Redesigning an antibody Fv against an actinobacterial ferredoxin

The target is a ferredoxin from Actinomycetota, possibly one domain of a longer protein. Ferredoxins are small iron-sulfur proteins that carry electrons. The binder is an antibody Fv, a heavy and a light variable domain, marked H: and L: below; unprefixed residues belong to the target. Numbering runs sequentially along each chain. Structures and outcomes alike come from a prediction model, and no experiment has checked them.

Target sequence: MMQIRTEGEDWVSLIVDEDRCIGIGQCELLEPEVFQLGDEDAISRVVDGAGLPRARALEVADRCPSSAISVAE
Starting design: VH: QVQLQESGPGLVAPSQSLSITCTVSGFSLTGHNVNWVRQPPGKGLEWLGMITAKGETFYNSALKSRLSISKDNSKSQVFLKMNSLHTDDTARYYCARLRLQTFDYWGQGTTVTVSS VL: DIVLTQSPASLSASVGETVTITCRASGNAGRDVAWYQQKQGKSPQLLVYYANNLEDGVPSRFSGSGSGTQYSLKINSLQPDDFGSYYCQHFYGTTFTFGGGTKLEIK

Folding the sequences together gives this model.
Amino acid sequence: MMQIRTEGEDWVSLIVDEDRCIGIGQCELLEPEVFQLGDEDAISRVVDGAGLPRARALEVADRCPSSAISVAE
Amino acid sequence: QVQLQESGPGLVAPSQSLSITCTVSGFSLTGHNVNWVRQPPGKGLEWLGMITAKGETFYNSALKSRLSISKDNSKSQVFLKMNSLHTDDTARYYCARLRLQTFDYWGQGTTVTVSS
Amino acid sequence: DIVLTQSPASLSASVGETVTITCRASGNAGRDVAWYQQKQGKSPQLLVYYANNLEDGVPSRFSGSGSGTQYSLKINSLQPDDFGSYYCQHFYGTTFTFGGGTKLEIK
Repeated sequence: MMQIRTEGEDWVSLIVDEDRCIGIGQCELLEPEVFQLGDEDAISRVVDGAGLPRARALEVADRCPSSAISVAE
Repeated sequence: QVQLQESGPGLVAPSQSLSITCTVSGFSLTGHNVNWVRQPPGKGLEWLGMITAKGETFYNSALKSRLSISKDNSKSQVFLKMNSLHTDDTARYYCARLRLQTFDYWGQGTTVTVSS
Repeated sequence: DIVLTQSPASLSASVGETVTITCRASGNAGRDVAWYQQKQGKSPQLLVYYANNLEDGVPSRFSGSGSGTQYSLKINSLQPDDFGSYYCQHFYGTTFTFGGGTKLEIK
């Protein structure tokens, strides 16, 4: 799914705490154009330049079972 | 080519321990989580537990006191141990790879019979 | 703690029929439900993930639907190769749960 940044939206970047990530893959399921799990370490990483509207970013962070995802300020 | 293969004892006496080895190829144990699932004869699937890429373990709460999962990343092996066996533990035991909240590759399973 | 209840427990159907198998969750499972097929004597195989996404290589006559507490797997135009057992699965936190299964037999 393409990430669309529009003027006037509260668009945010995301941070993955690599020490907390346990590799379930829920974030990639929810937003496959923003998050990708590494094949060598099972760590979710944010695609360069990707982000989400703030409300969606908070939903994704809340859904993480290991609380590894946060909104970058 | 992703493969998983289980190897176990076949027949085990009640009250003894079960040890099964899952050998994987085509992916690294540092990059994927592996799960254990069993299936008693003629019955459904039961999830037993998971070991993460980082080595953390999570278990079915009903069986947690009897289960232990470990791995050797360099040998591409995951180990399941179950203590205090009952005849009800007779089942086919599978290991399976986790991908995006689902089990995308499974071993063929190994049958364990718990009998006197 | 979510329990999955599949129905029916068994089903007889003829080649060419359309069947629907259901999975009911004891609490809100969202879209975190998958479906597996297990042919006689074989390992399970993933069919559907995230409630309605078809796994690569699975024939389009299979489809998943549902959210919340009610989920369905529909098989259009049954083929001889479709007979076997079907399981829904849910994860919760860091643990996984399977439904009790539905056995699909040829009539």

The site combines a loop from E18 to G25, a helix with Q26, E28, L29 and L30, an edge around G38 to I43, and a patch at D62, R63 and P65. It offers greasy side chains (I22, I24, L29), exposed backbone, and charges of both signs. In the starting model, H:K54 and H:N33 hydrogen-bond through their side chains to the loop's backbone, H:Q101 pairs backbone to backbone with I24, and L:D32 forms a salt bridge with R63. This design is the first running best.

Does the light chain need both of its tyrosines near L29? The first variant swaps L:Y49→T and L:Y50→V; each tyrosine packs against L29. The modelled interaction stays about as strong, so the running best is unchanged. L:T49 loses its contact, but L:V50 still packs on L29 and L:F91 now joins it. Probably a smaller greasy side chain is enough to cover part of this leucine.

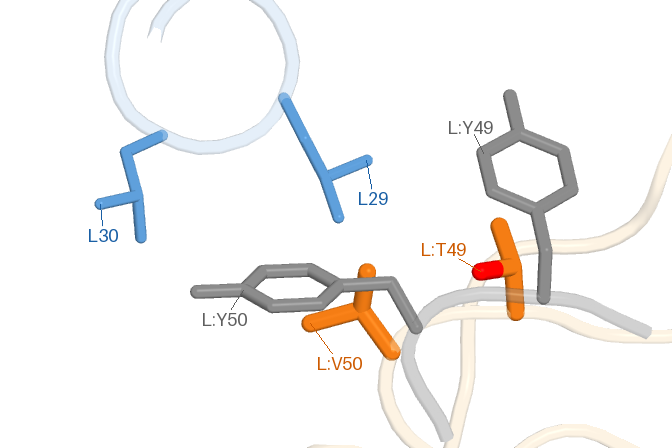
Close-up of L:Y50→V and L:Y49→T near L29 and L30, with old side chains in gray, new ones in orange and target residues in blue. Here and below, any dashes link polar atoms that lie close in one sampled model; the text counts only contacts that most of the models share.

Can large aromatic rings fill the centre of the site? Here H:Q101→W joins L:G93→W. H:Q101 pairs with the backbone of I24 and packs on Q26 and L29, while L:G93 sits lightly near P65. The modelled interaction gets far weaker, and the running best stays. The model settles on no reliable placement for either tryptophan, so the contacts can't explain the drop or divide the blame. Bulk is a possible cause.

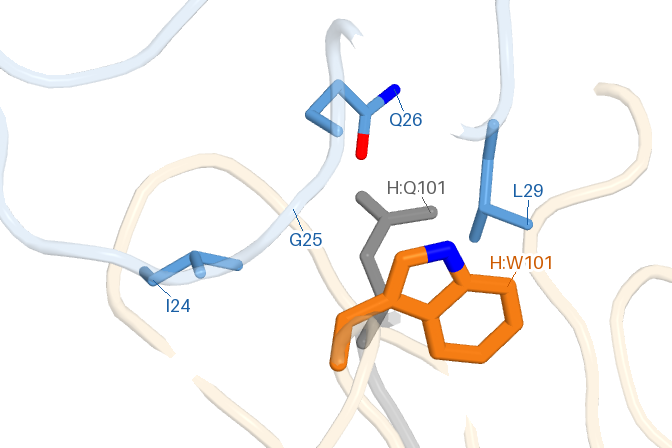
Close-up of H:Q101→W with I24, G25, Q26 and L29.

What does a positive charge do beside E40 and D41? The variant is a single swap, H:G31→R, at a glycine that makes only slight contact with the stretch from G38 to A42. The modelled interaction gets weaker, and the swap is not kept. H:R31 does lie against the acidic E40 and D41, but the neighbouring H:T30 loses its hydrogen bond to the backbone of E40. That loss may outweigh whatever the new charge brings.

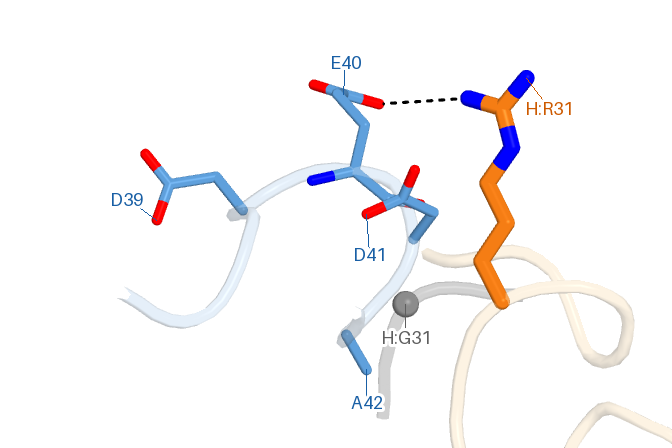
Close-up of H:G31→R with D39, E40, D41 and A42.

Does position 101 of the heavy chain need a polar side chain? This variant pairs H:Q101→I with L:F91→V. The glutamine has its backbone pairing with I24 and its packing on Q26 and L29; the phenylalanine only grazes Q26. The modelled interaction is essentially unchanged, and the running best stays. H:I101 keeps the backbone pairing and packs on I24 as well as Q26 and L29, whereas L:V91 reaches nothing and H:T30 loses its bond to E40. The greasy contact gained may offset the losses.

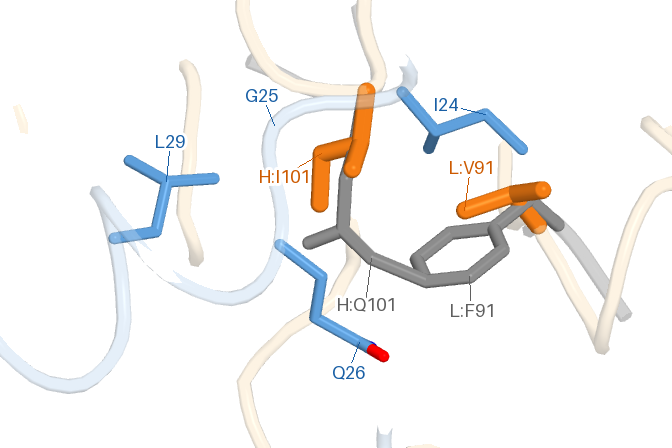
Close-up of H:Q101→I and L:F91→V with I24, G25, Q26 and L29.

Can the light chain reach the D62 and R63 patch? L:G30→R replaces a glycine with no steady target contact. The modelled interaction gets stronger, and this variant becomes the running best. L:R30 forms a salt bridge with D62, packs on R63 and hydrogen-bonds to R63 through its own backbone. It also sits near the like charge of R63, a cost that the opposite charge of D62 probably outweighs.

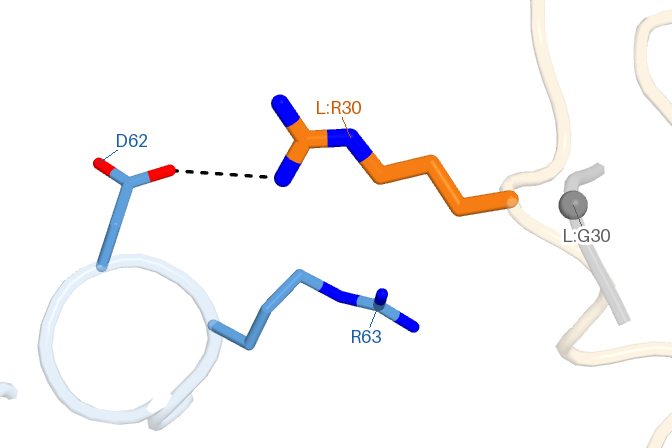
Close-up of L:G30→R with D62 and R63.

What does a little extra bulk do away from the target? H:V34→I enlarges a side chain that has no steady contact with ferredoxin. The modelled interaction holds level, and the running best stays. H:I34 makes no steady contact either, which fits a swap between two similar greasy side chains that the target doesn't meet.

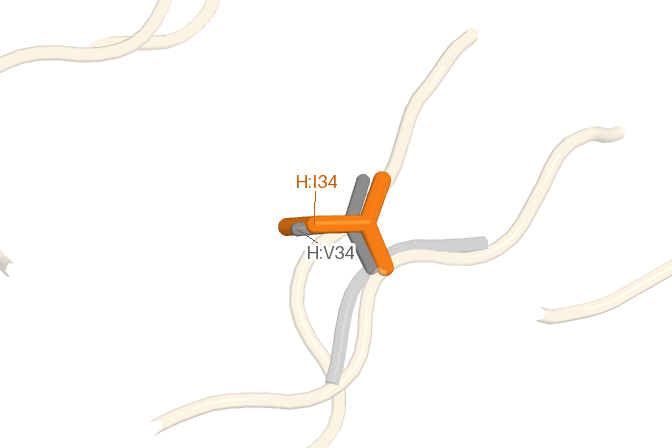
Close-up of H:V34→I, with no target residue close enough to be drawn.

How much do a hydroxyl on one ring and a shorter side chain at 101 matter? The swaps are H:F58→Y and H:Q101→T. H:F58 packs on I22; H:Q101 pairs with the backbone of I24, hydrogen-bonds to Q26 and packs on L29. There is little to separate this variant from the running best, which stays. H:Y58 still packs on I22, and H:T101 keeps the backbone pairing while packing on Q26 and L29. L:F91 also comes to rest on Q26. The main contacts survive, which may be why the prediction hardly moves.

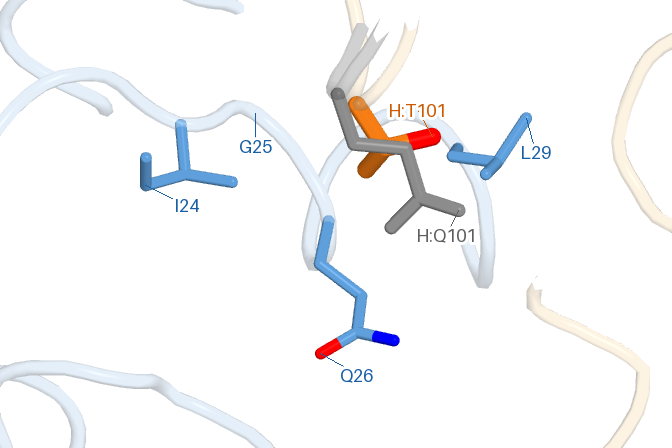
Close-up of H:Q101→T with I24, G25, Q26 and L29.

Could a greasy side chain stand in for the lysine at the loop? H:K54→L arrives with H:Q101→N. The lysine hydrogen-bonds to the backbone of E18, D19 and C21 and packs on I43; H:Q101 has its pairing with I24 and its contacts with Q26 and L29. The modelled interaction gets far weaker, and neither swap is carried forward. The model places neither new residue reliably. Leucine cannot make the lysine's hydrogen bonds, a likely part of the loss, but the asparagine's share remains unknown.

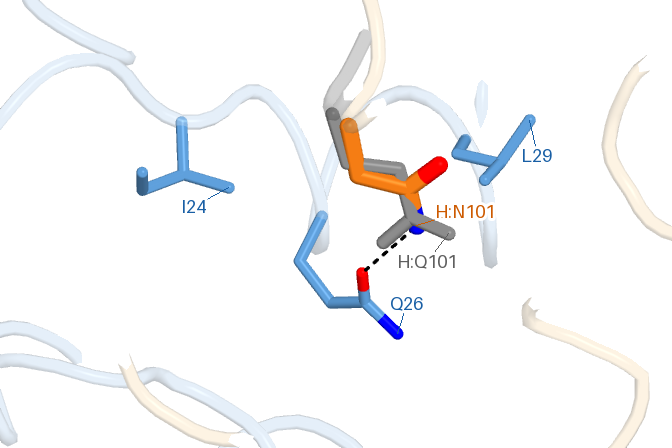
Close-up of H:Q101→N with I24, Q26 and L29.

Will smaller or more polar side chains serve next to I22? The pair is H:N33→S, replacing an asparagine whose side chain hydrogen-bonds to the backbone of I22, and H:F58→Q, replacing a ring that packs on I22. Predicted binding drops sharply, and the running best stays. H:S33 only grazes I22 and H:Q58 makes no steady contact. Serine is shorter and glutamine is polar, so both probably suit this spot less well, though the two effects can't be separated.

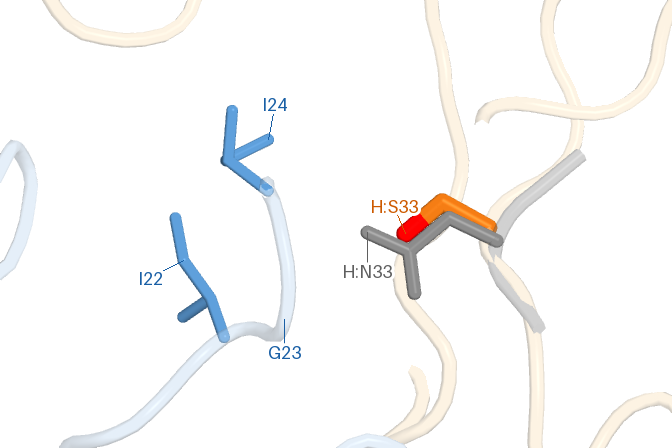
Close-up of H:N33→S with I22, G23 and I24.

If arginine is tried at L:30, what about L:50? L:Y50→R, made alone, replaces a tyrosine that packs on L30. The modelled interaction becomes far weaker, and the swap is dropped. L:R50 packs on L29 but lies close to R63, and the model shows no acidic partner for it. Repulsion between like charges is the likely problem.

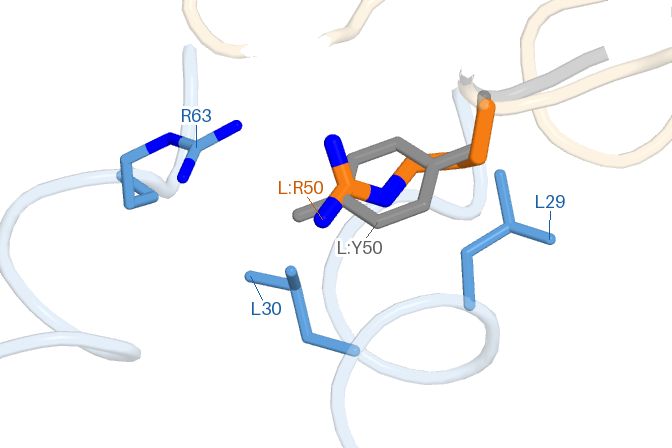
Close-up of L:Y50→R with L29, L30 and R63.

Can an acid replace the asparagine at H:33? The variant combines H:N33→D with L:F96→I. The asparagine hydrogen-bonds to the backbone of I22; the phenylalanine has no steady target contact. The modelled interaction gets far weaker, leaving the running best in place. Neither new side chain has a dependable position in the model, so the contacts offer no explanation, and the two swaps share the result.

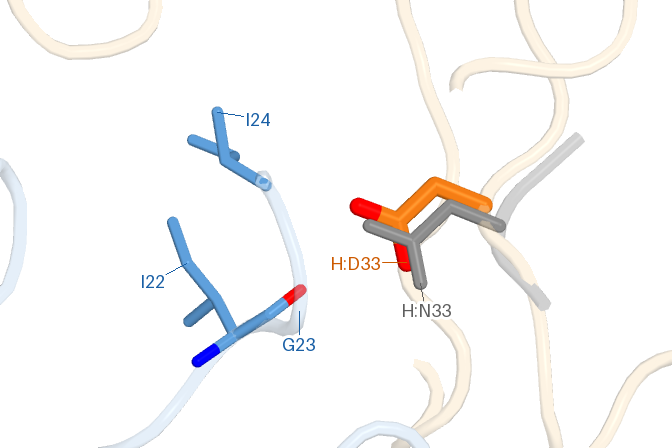
Close-up of H:N33→D with I22, G23 and I24.

What if a greasier residue faces I22? H:T52→I is joined by H:Q101→T. H:T52 touches I22 only lightly, and H:Q101 has the contacts with I24, Q26 and L29 already described. The modelled interaction gets stronger, and both swaps enter the running best. H:I52 packs on I22, taking over as H:F58 lets go. H:T101 keeps its pairing with I24 and packs on I24, Q26 and L29, H:N33 also bonds to the backbone of G23, and L:F91 packs on Q26. Since H:Q101→T made little difference beside H:F58→Y, the isoleucine is a plausible contributor, but it is never tested alone.

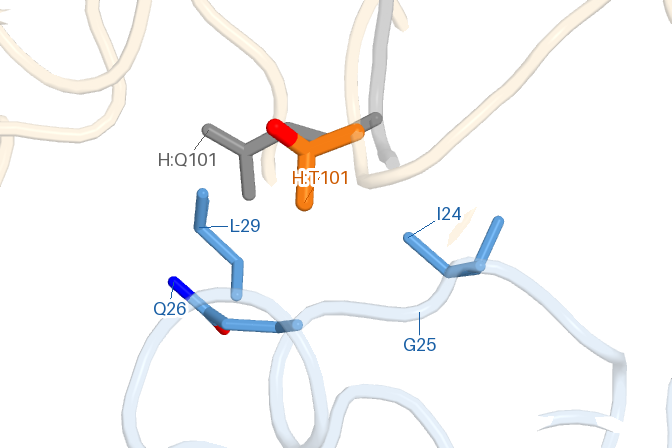
Close-up of H:Q101→T with I24, G25, Q26 and L29.

Do close relatives work at three contact positions at once? The swaps are H:N33→S, H:L98→I and L:Y49→F. H:N33 bonds to the backbone of I22 and G23, H:L98 packs on I24, and L:Y49 packs on L29. The modelled interaction gets far weaker, and the running best stays. H:I98 and L:F49 keep their packing, and H:L100 gains a backbone pairing with I24, but H:S33 only grazes the loop. H:M50, H:K54 and H:T101 also lose packing contacts. The lost asparagine bonds are a reasonable suspect, not a proven one.

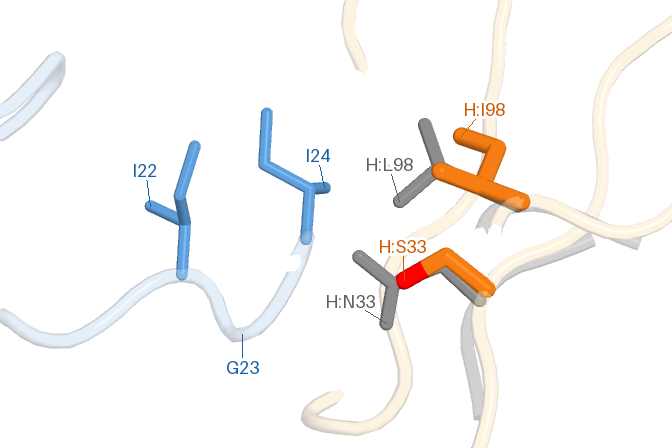
Close-up of H:N33→S and H:L98→I with I22, G23 and I24.

Is D39 a useful partner for a positive charge? H:H32→R comes with H:T102→S. The histidine brushes D39 and A42, and the threonine has no steady contact. The modelled interaction gets weaker, so the running best stays. H:R32 does form a salt bridge with D39, as opposite charges allow, while H:S102 touches nothing and L:F91 leaves Q26. These contacts don't clearly account for the decline.

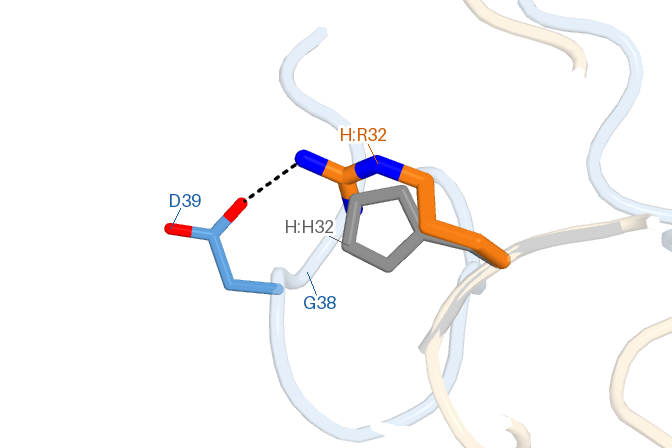
Close-up of H:H32→R with G38 and D39.

What happens when that arginine returns in other company? H:H32→R is combined with L:D32→N and L:F96→W. H:H32 still only brushes D39 and A42, L:D32 hydrogen-bonds to Q26 and bridges to R63, and L:F96 lightly touches I24. The modelled interaction gets stronger, and all three swaps are kept. H:R32 bridges to D39, L:N32 keeps the bond to Q26 without the bridge to R63, and L:W96 packs on I24. The larger aromatic surface may help, but no variant separates the three.

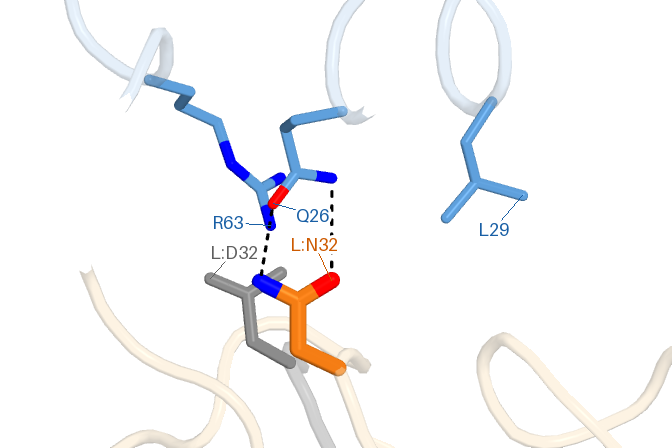
Close-up of L:D32→N with Q26, L29 and R63.

This last variant is the overall best, and its modelled interaction is far stronger than the starting design's. It carries H:H32→R, H:T52→I, H:Q101→T, L:G30→R, L:D32→N and L:F96→W.

Final design: VH: QVQLQESGPGLVAPSQSLSITCTVSGFSLTGRNVNWVRQPPGKGLEWLGMIIAKGETFYNSALKSRLSISKDNSKSQVFLKMNSLHTDDTARYYCARLRLTTFDYWGQGTTVTVSS VL: DIVLTQSPASLSASVGETVTITCRASGNARRNVAWYQQKQGKSPQLLVYYANNLEDGVPSRFSGSGSGTQYSLKINSLQPDDFGSYYCQHFYGTTWTFGGGTKLEIK

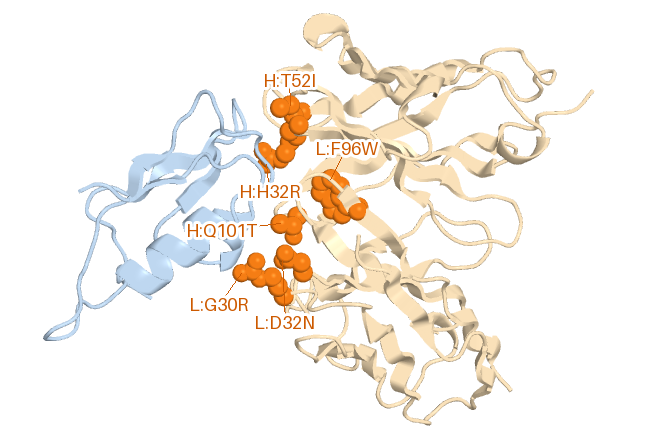
The whole final complex, with the target in pale blue, the binder in pale orange and the side chains that differ from the start as orange spheres.

What, then, does this ferredoxin want from a binder? The predictions favor side chains that hydrogen-bond to the backbone of the E18 to G23 loop. H:N33 and H:K54 do this, and every variant that replaces either one is far weaker, though always alongside other swaps. Around I22, I24 and L29 they favor greasy or aromatic surface, supplied by H:M50, H:I52, H:L98, L:Y49, L:Y50 and L:W96. H:101 needs its backbone pairing with I24 more than any one side chain: glutamine, isoleucine and threonine all keep it, while tryptophan and asparagine appear only in much weaker pairs.

Charge has to be placed with care. Arginine at L:30 finds D62 and helps on its own; at L:50 it sits near R63 without an acidic partner and hurts. On the acidic edge, arginine at H:31 weakens the prediction, and at H:32 the result depends on the accompanying swaps. A new salt bridge is therefore no guarantee of a better design. The predictions favor keeping the loop's hydrogen bonds, covering the greasy centre, and adding positive charge only where an acid is near and existing contacts survive.